The target is a SUKH-4 immunity protein from Flavobacterium. Its binding site spans strands, loops and short stretches of helix, where two tryptophans lie among acidic and basic side chains.

Target sequence: MPQKEDLQRICKAISVLDAIFCDEWEFRYYSYNSKWADGEEFCEMRDGSGDHMLILFLKNNCIINGLAKEYCSQVASKQDLTLGMPEIYNDFIFGEPVSSRGTDFCLWTNNDGEWTVGNIGKNDDGSEELLNIFDGNPETYINWAYEYFLDDTQDEDEEKEDYKAKPTSLEPVFEIYKGKKLTKEMVLLLDKNFNDWKRLEEDLKEINYDYDFN

The starting design is a helical minibinder of 74 residues: MREALNEFYEKMYELEEQGASLEEVLQLFRDFYKEYPSKQAKRFIADVFLKWAEKNTDLSEEEAIEYEKEIFSR

Folding the sequences together gives this model.
């Protein structure tokens, strides 16, 4: 697992990329709210298979709550999963939307920045597959995006309204992973037909990602 | 957002415990969305409505989704 600051940067990066590649909020997998509460920022992953991750970022710490639908038949109790968890996470893990969504796995940073994985009483909770997106490698997101948002084939007989055309260059993905200020040129390299600039600015302000579209 | 969302969930659980009607539940959703009309708010409360409708009504998934669209179009 990456350090809290690196994880936070990755979460913002993939949320920016989802905002570029997917116009409709309801169909995005990754989203980031920098204004969740005072001193609290919130990232969500939600896919079409029922899997979920809810990530809370504090000033120096973070916690991940996950739901891995295919592994839920062997879920430990929430009491066991949260054993030894610092009290700073209580409002997150026992409040909404976490309480209503449930918890199949959780992991948190301790005061020293080390990760602790909640005890599930087994060696496979489905978390490894879900957490793989946070590996810090832009290729991981790129491969995922070609499956869900991008057309990676030339199909002369098929028009995909829900899929965007293949990017002219993928270099902006690597730059966004590094936190580089987003420019119109970067966006147009990812989607040559992009024209929804006002909506993207609103999304970037919610994420709190630096941009210059002048 | 965290406080407003937790208050919404508390009110929703109260309505469910009381056996509230579809219209009473829809009114709670409409009131919350008018007060807090963000995309993120819409996403969080949409899941709550679908789960409530599945458990507490005879609506099909398609019918429940249509009510949801009406809530968010106001």
């Amino acid at each position: 697992m990456p350090q809290k600051e690196d994880l936070q940067r990755i979460c913002k990066a993939i949320s920016v990329l989802d905002a570029i590649f997917c116009d409709e909020w309801e169909f995005r997998y990754y989203s980031y709210n920098s204004k969740w509460a005072d001193g609290e920022e919130f990232c969500e992953m939600r896919d079409g298979s029922g899997d979920h991750m809810l990530i809370l970022f504090l000033k120096n710490n973070c916690i991940i709550n996950g739901l891995a639908k295919e592994y839920c038949s062997q879920v430990a109790s929430k009491q066991d999963l949260t054993l030894g968890m610092p009290e700073i996470y209580n409002d997150f893990i026992f409040g909404e939307p976490v309480s209503s969504r449930g918890t199949d796995f959780c992991l948190w940073t301790n005061n020293d920045g080390e990760w602790t994985v909640g005890n599930i009483g087994k060696n496979d909770d489905g978390s490894e597959e879900l957490l793989n997106i946070f590996d810090g490698n832009p290729e991981t997101y790129i491969n995922w995006a070609y499956e869900y948002f991008l057309d990676d084939t030339q199909d002369e007989d098929e028009e995909k309204e829900d899929y965007k055309a293949k990017p002219t260059s993928l270099e902006p993905v690597f730059e966004i992973y590094k936190g580089k200020k987003l420019t119109k040129e970067m966006v147009l390299l990812l989607d040559k037909n992009f024209n929804d600039w006002k909506r993207l600015e609103e999304d970037l302000k919610e994420i709190n990602y630096d941009y210059d579209f002048n | 957002m965290r406080e407003a969302l937790n208050e919404f969930y508390e009110k929703m659980y109260e309505l469910e415990e009381q056996g509230a009607s579809l219209e009473e539940v829809l009114q709670l959703f409409r009131d919350f969305y008018k007060e807090y009309p963000s995309k993120q708010a819409k996403r969080f409360i949409a899941d709550v409505f679908l789960k409530w409708a599945e458990k507490n009504t005879d609506l099909s998934e398609e019918e429940a989704i249509e009510y949801e669209k009406e809530i968010f179009s106001r």

All structures and outcomes here are computed predictions, plausible but never measured. The starting design meets the target mainly through its first and third helices, and it serves as the current lead until a variant outranks it.

What happens with M1N/Y13F/D47E? The binder's M1 rests against target W36 and shares a backbone hydrogen bond with it, Y13 hydrogen-bonds to target E96, and D47 forms salt bridges with target R46 and R101.

The variant ranks worse. It cannot be placed reliably on the target, so there are no contacts to show which edit is responsible.

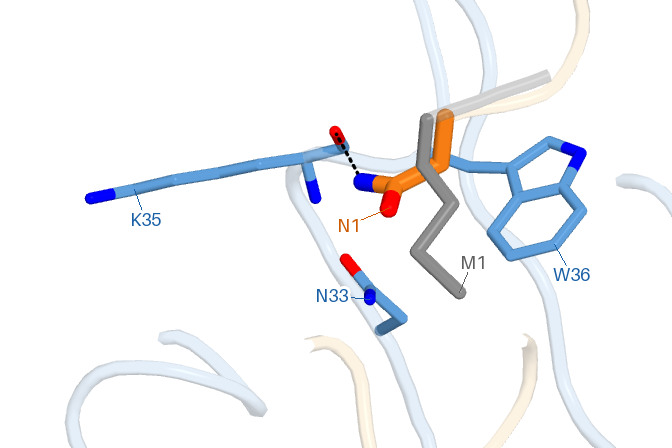
M1N beside target N33, K35 and W36, with the old side chain in gray, the new one in orange and target residues in blue. Throughout, dashed lines are the polar contacts of just the one model drawn; some don't hold up in repeat predictions, and the text doesn't count them.

How does Y13H fare alone, replacing the first-helix tyrosine that hydrogen-bonds to target E96?

Predicted binding is about the same, and the current lead stays. The histidine finds no lasting partner on the target, which suggests that the tyrosine's hydrogen bond contributes little.

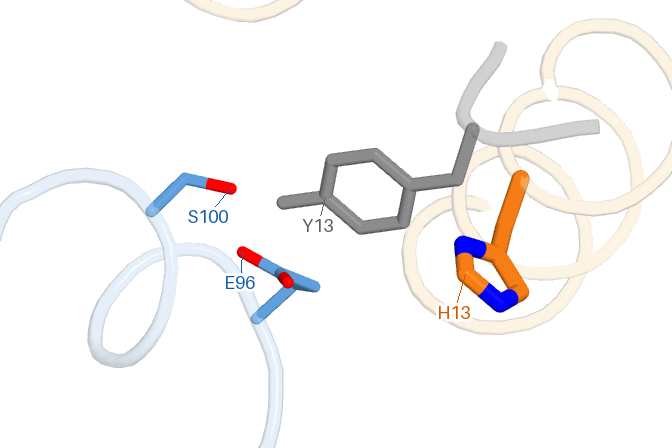
Y13H with target E96 and S100.

What about Q40N/R43V, in the third helix? The binder's Q40 touches target N33, while R43 lies against target W25, pairs with E44, bonds to the backbone of R28 and sits near the like charge of R46.

This trial ranks about level and is not kept. N40 hydrogen-bonds to target S31 and N33, and V43 touches target W25 and R46. The new bonds and reduced repulsion may offset the loss of the arginine's polar contacts.

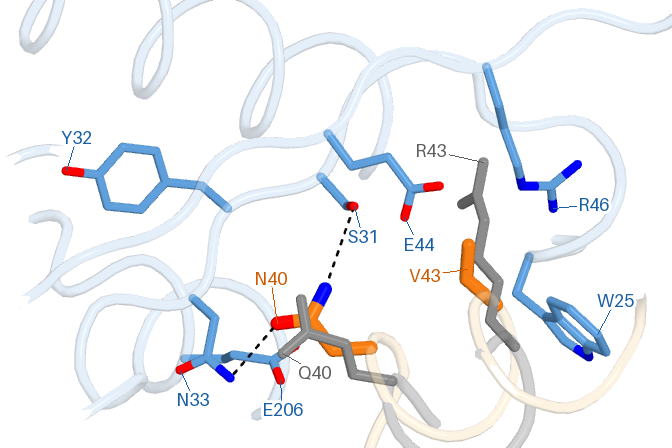
Q40N/R43V among target W25, S31, N33, E44 and R46.

What does K39L do? This third-helix lysine leans on target W25 and forms a salt bridge with target D203, close to the positive charge of target R28.

The edit is predicted to boost binding greatly, and the variant becomes the current lead. L39 nestles against target W25, R28 and S31, and its backbone hydrogen-bonds to target E206. Leucine probably suits the tryptophan ring and the arginine's hydrocarbon stem while removing a repulsion, gains that appear to outweigh the salt bridge.

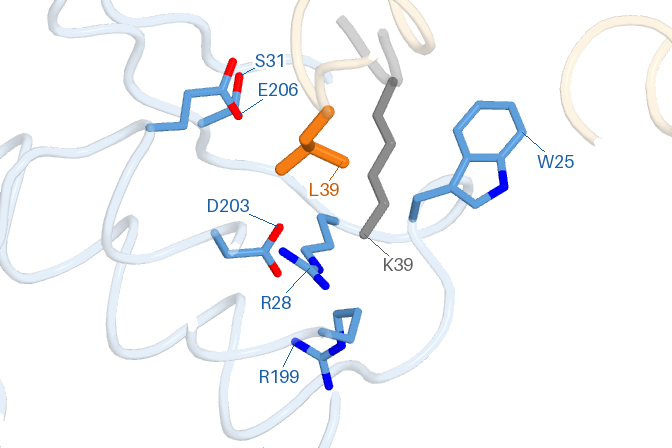
K39L with target W25, R28, S31, D203 and E206.

How does the current lead respond to M1L/S38H/R43Y? The binder's M1 lies on target W36, its loop residue S38 bonds to target E206, and R43 pairs with target E44 while bonding to the target backbone at W25, R28 and Y29.

The result is a poorer predicted binder. L1 preserves the methionine's contacts, H38 switches to target N33, and Y43 stays against target W25 and R46 without the salt bridge. The binder's L39 also slips off target R28 and S31, which may matter, though no single edit can be blamed.

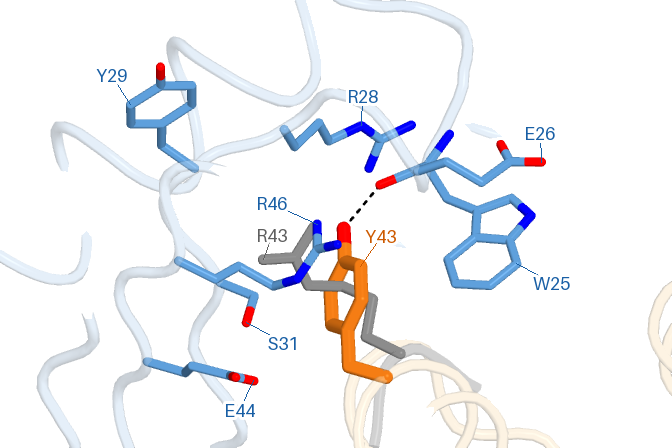
R43Y with target W25, R28, Y29, E44 and R46.

What follows from L5K, at a first-helix leucine that touches target W36 and P97?

It is computed to be strongly unfavorable. K5 still reaches W36 but leaves P97, and the binder's N6 and Y9 lose contacts with target E96. A charge on this nonpolar patch is probably costly because it must shed water without gaining an opposite charge as a partner.

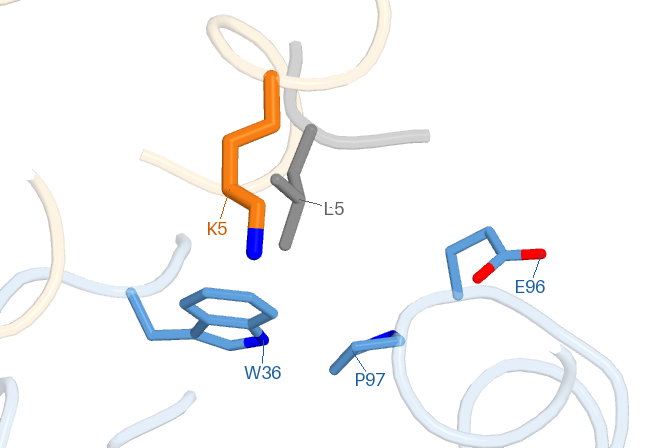
L5K beside target W36, E96 and P97.

Where does M1T/F72W land? Each old residue meets a target tryptophan: M1 lies on W36, and F72, in the fourth helix, lies on W25.

This pair ranks far worse, and no dependable bound arrangement emerges. Threonine may be too short and polar for its spot, or tryptophan too bulky, but the trial cannot separate these possibilities.

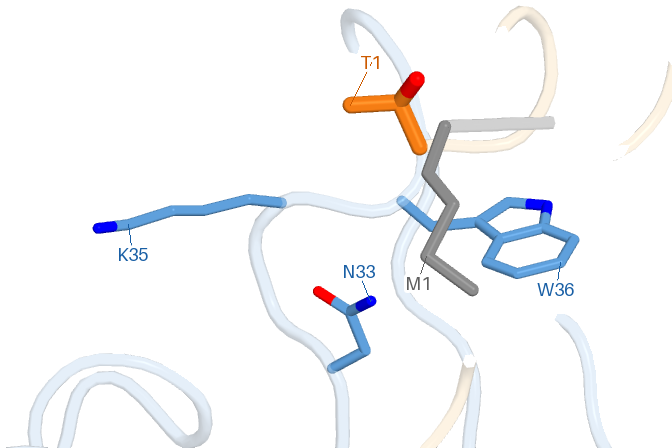
M1T near target N33, K35 and W36.

What is the effect of R2V/Y13A/L39E? The binder's R2 touches target W36 and A37 and pairs with target E40 and D91. Y13 bonds to target E96, and L39 sits against target W25, R28 and S31.

Together the edits are expected to hurt badly. V2 lies against target D91, F92 and G95, A13 has no stable contact, and the binder's M1 and L5 each lose an interaction with target W36. E39 pairs with target R28 but approaches the acidic D203 and E206. Both that repulsion and the shifted first helix could contribute.

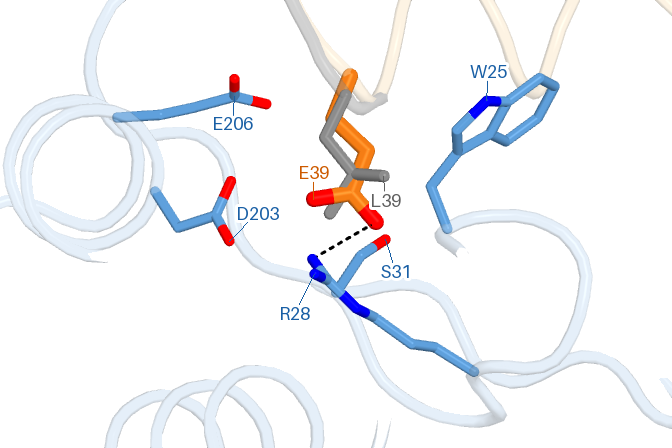
L39E among target W25, R28, S31, D203 and E206.

How does F29V/R43F compare? F29, in the binder's second helix, makes no regular contact with the target, whereas R43 has its backbone partners and its salt bridge to target E44, next to target R46.

The variant is a better predicted binder and takes over as the current lead, with K39L retained. V29 stays out of the interface, while F43 spreads across target W25, R28, S31, E44 and R46. An uncharged ring plausibly covers this surface without repelling R46. Still, F29V may contribute, and the similar tyrosine ranks worse with different accompanying edits.

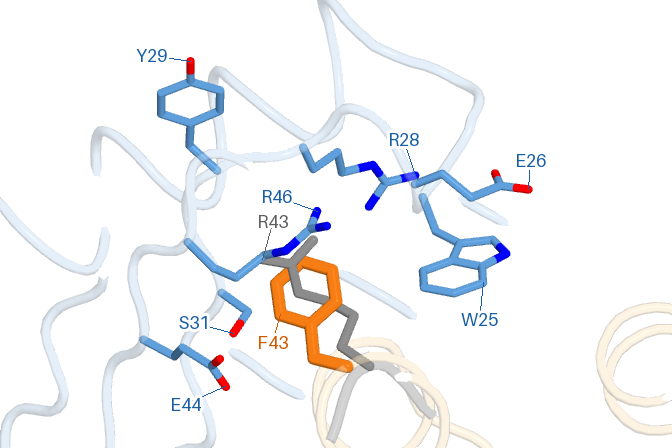
R43F with target W25, R28, S31, E44 and R46.

What comes of L39N/S60T, which changes the leucine lying against target W25, R28 and S31 along with a loop serine that has no consistent target partner?

These edits are predicted to diminish binding. N39 hydrogen-bonds to target D203 and E206 but gives up the leucine's packing, and the binder's F43 loses touch with target R28 and E44. T60 remains unengaged, so the likelier explanation is that hydrogen bonds cannot replace nonpolar contact at position 39.

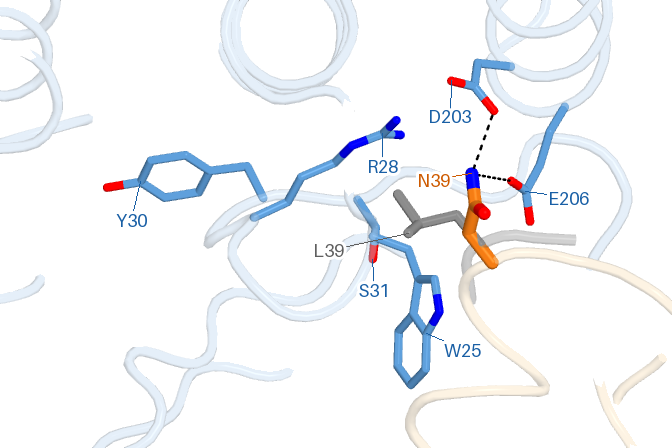
L39N with target W25, R28, S31, D203 and E206.

What if the only edit is M1Y, at the methionine that rests on target W36 and bonds to its backbone?

This gives a much poorer predicted binder. Y1 still touches W36, but the backbone hydrogen bond disappears, and the binder's L5 parts from target P97. The rigid ring may keep the start of the chain from settling as it does with flexible methionine.

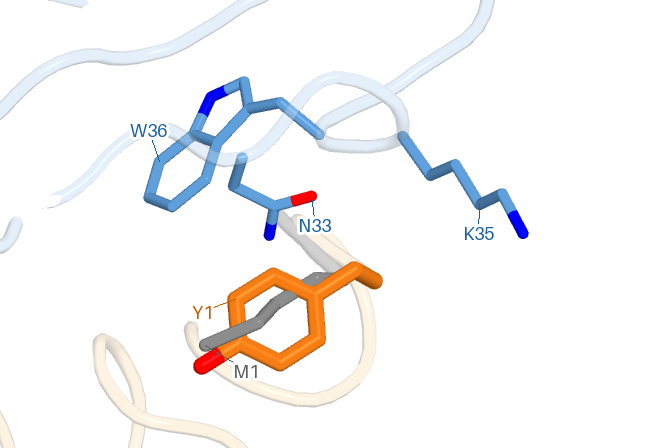
M1Y beside target N33, K35 and W36.

How does Y9R/K42T/F44I turn out? The binder's Y9 covers target E96 and P97 and bonds to S100, K42 touches target W25, and F44 meets target W36, F42 and P97.

The combination is computed to be unfavorable. R9 gains a salt bridge with target E96 but lacks the tyrosine's other partners. T42 keeps target W25, and I44 keeps target W36 and P97. Losing the ring over the proline is one possible cause, though no edit is isolated.

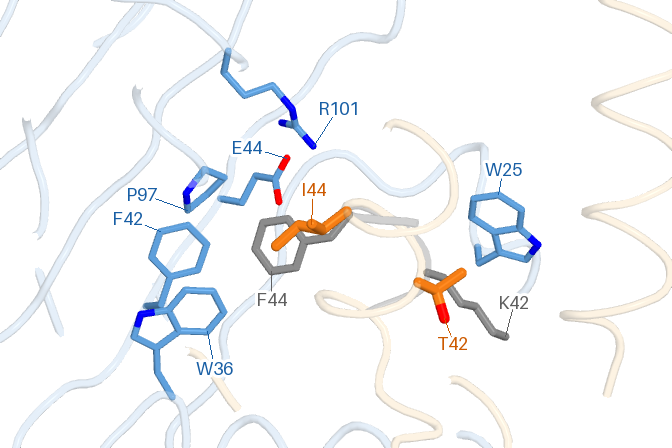
K42T/F44I with target W25, W36, F42 and P97.

And L5V/Q40T/F44I? Here the binder's L5 touches target W36 and P97, Q40 engages target S31, N33, F42 and E206, and F44 again meets target W36, F42 and P97.

This set is expected to help, and all three edits pass into the current lead. V5 and I44 touch only target W36, while T40 lies against target N33 and F42 and adds a side-chain hydrogen bond to target E206. Smaller, branched residues may let the helices seat differently. Because F44I also appears in a poorer variant, the credit belongs to the combination.

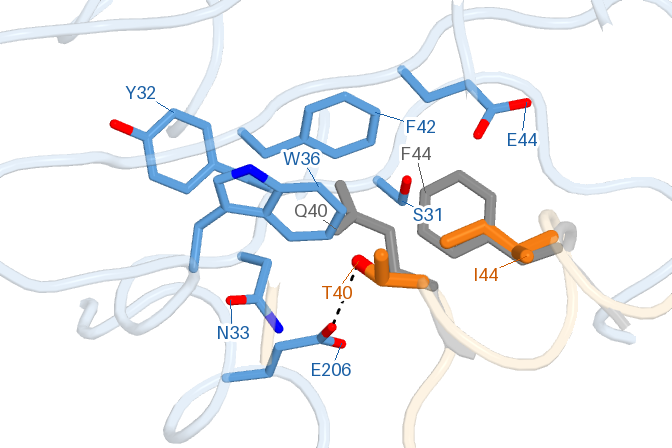
Q40T/F44I among target S31, N33, W36, F42 and E206.

What does S38V/L39M change? The binder's S38 hydrogen-bonds to target E206, and L39 occupies the patch formed by target W25, R28 and S31.

The ranking is essentially unchanged, so the current lead stands. V38 touches E206 without the hydrogen bond, and M39 reproduces the leucine's contacts. Another nonpolar side chain of similar size apparently serves at position 39.

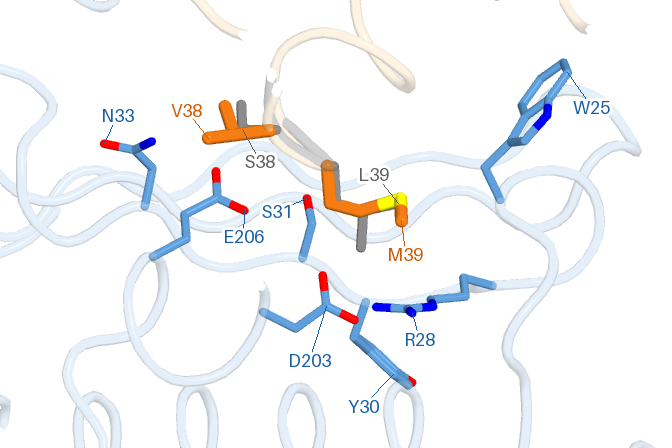
S38V/L39M with target W25, R28, S31, N33 and E206.

How does S38N fare by itself, at the same loop serine that touches and bonds to target E206?

It is computed to be about neutral and is not carried forward. N38 stays against E206 but loses the hydrogen bond, again suggesting that this bond is dispensable.

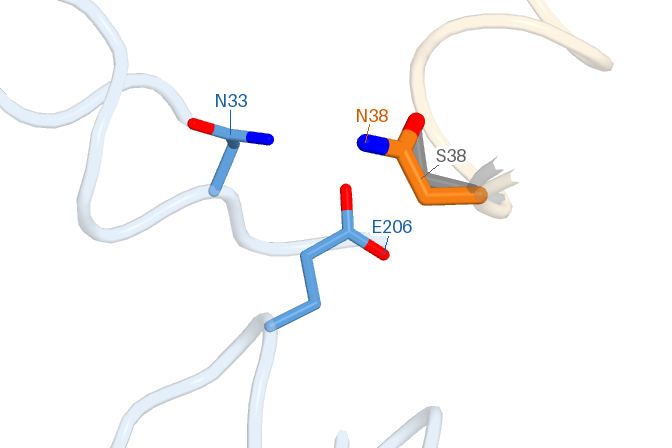
S38N beside target N33 and E206.

The best design overall carries L5V/F29V/K39L/Q40T/R43F/F44I. It ranks far better than the start, and its interface is predicted with confidence.

Its sequence: MREAVNEFYEKMYELEEQGASLEEVLQLVRDFYKEYPSLTAKFIIADVFLKWAEKNTDLSEEEAIEYEKEIFSR

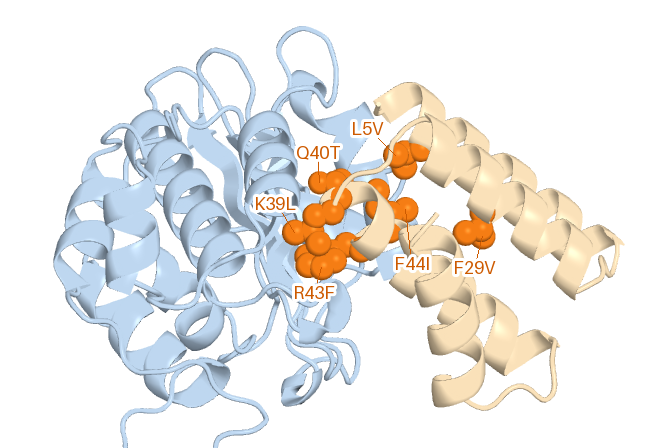
The whole final complex, with the target in pale blue, the binder in pale orange and side chains that differ from the start as orange spheres.

Against this target, the predictions favor nonpolar contact around both tryptophans. The clearest preference is at binder position 39, where leucine, or apparently methionine, fits against target W25, R28 and S31. Phenylalanine at binder position 43 and threonine at 40 are also favored, though only as parts of combinations. Around target W36, the preferred binder keeps M1 with its backbone hydrogen bond and has hydrophobic residues at 5 and 44. It also retains Y9 over target P97, F72 against target W25, and salt bridges from R2 to target E40 and from D47 to target R101, none of them tested alone. Binder positions 13 and 38 appear more forgiving.

The predictions disfavor lysine at binder position 5, tyrosine at 1, and charged or polar residues at 39. Where a nonpolar side chain already fits, trading it for a new salt bridge or hydrogen bond is generally not expected to help.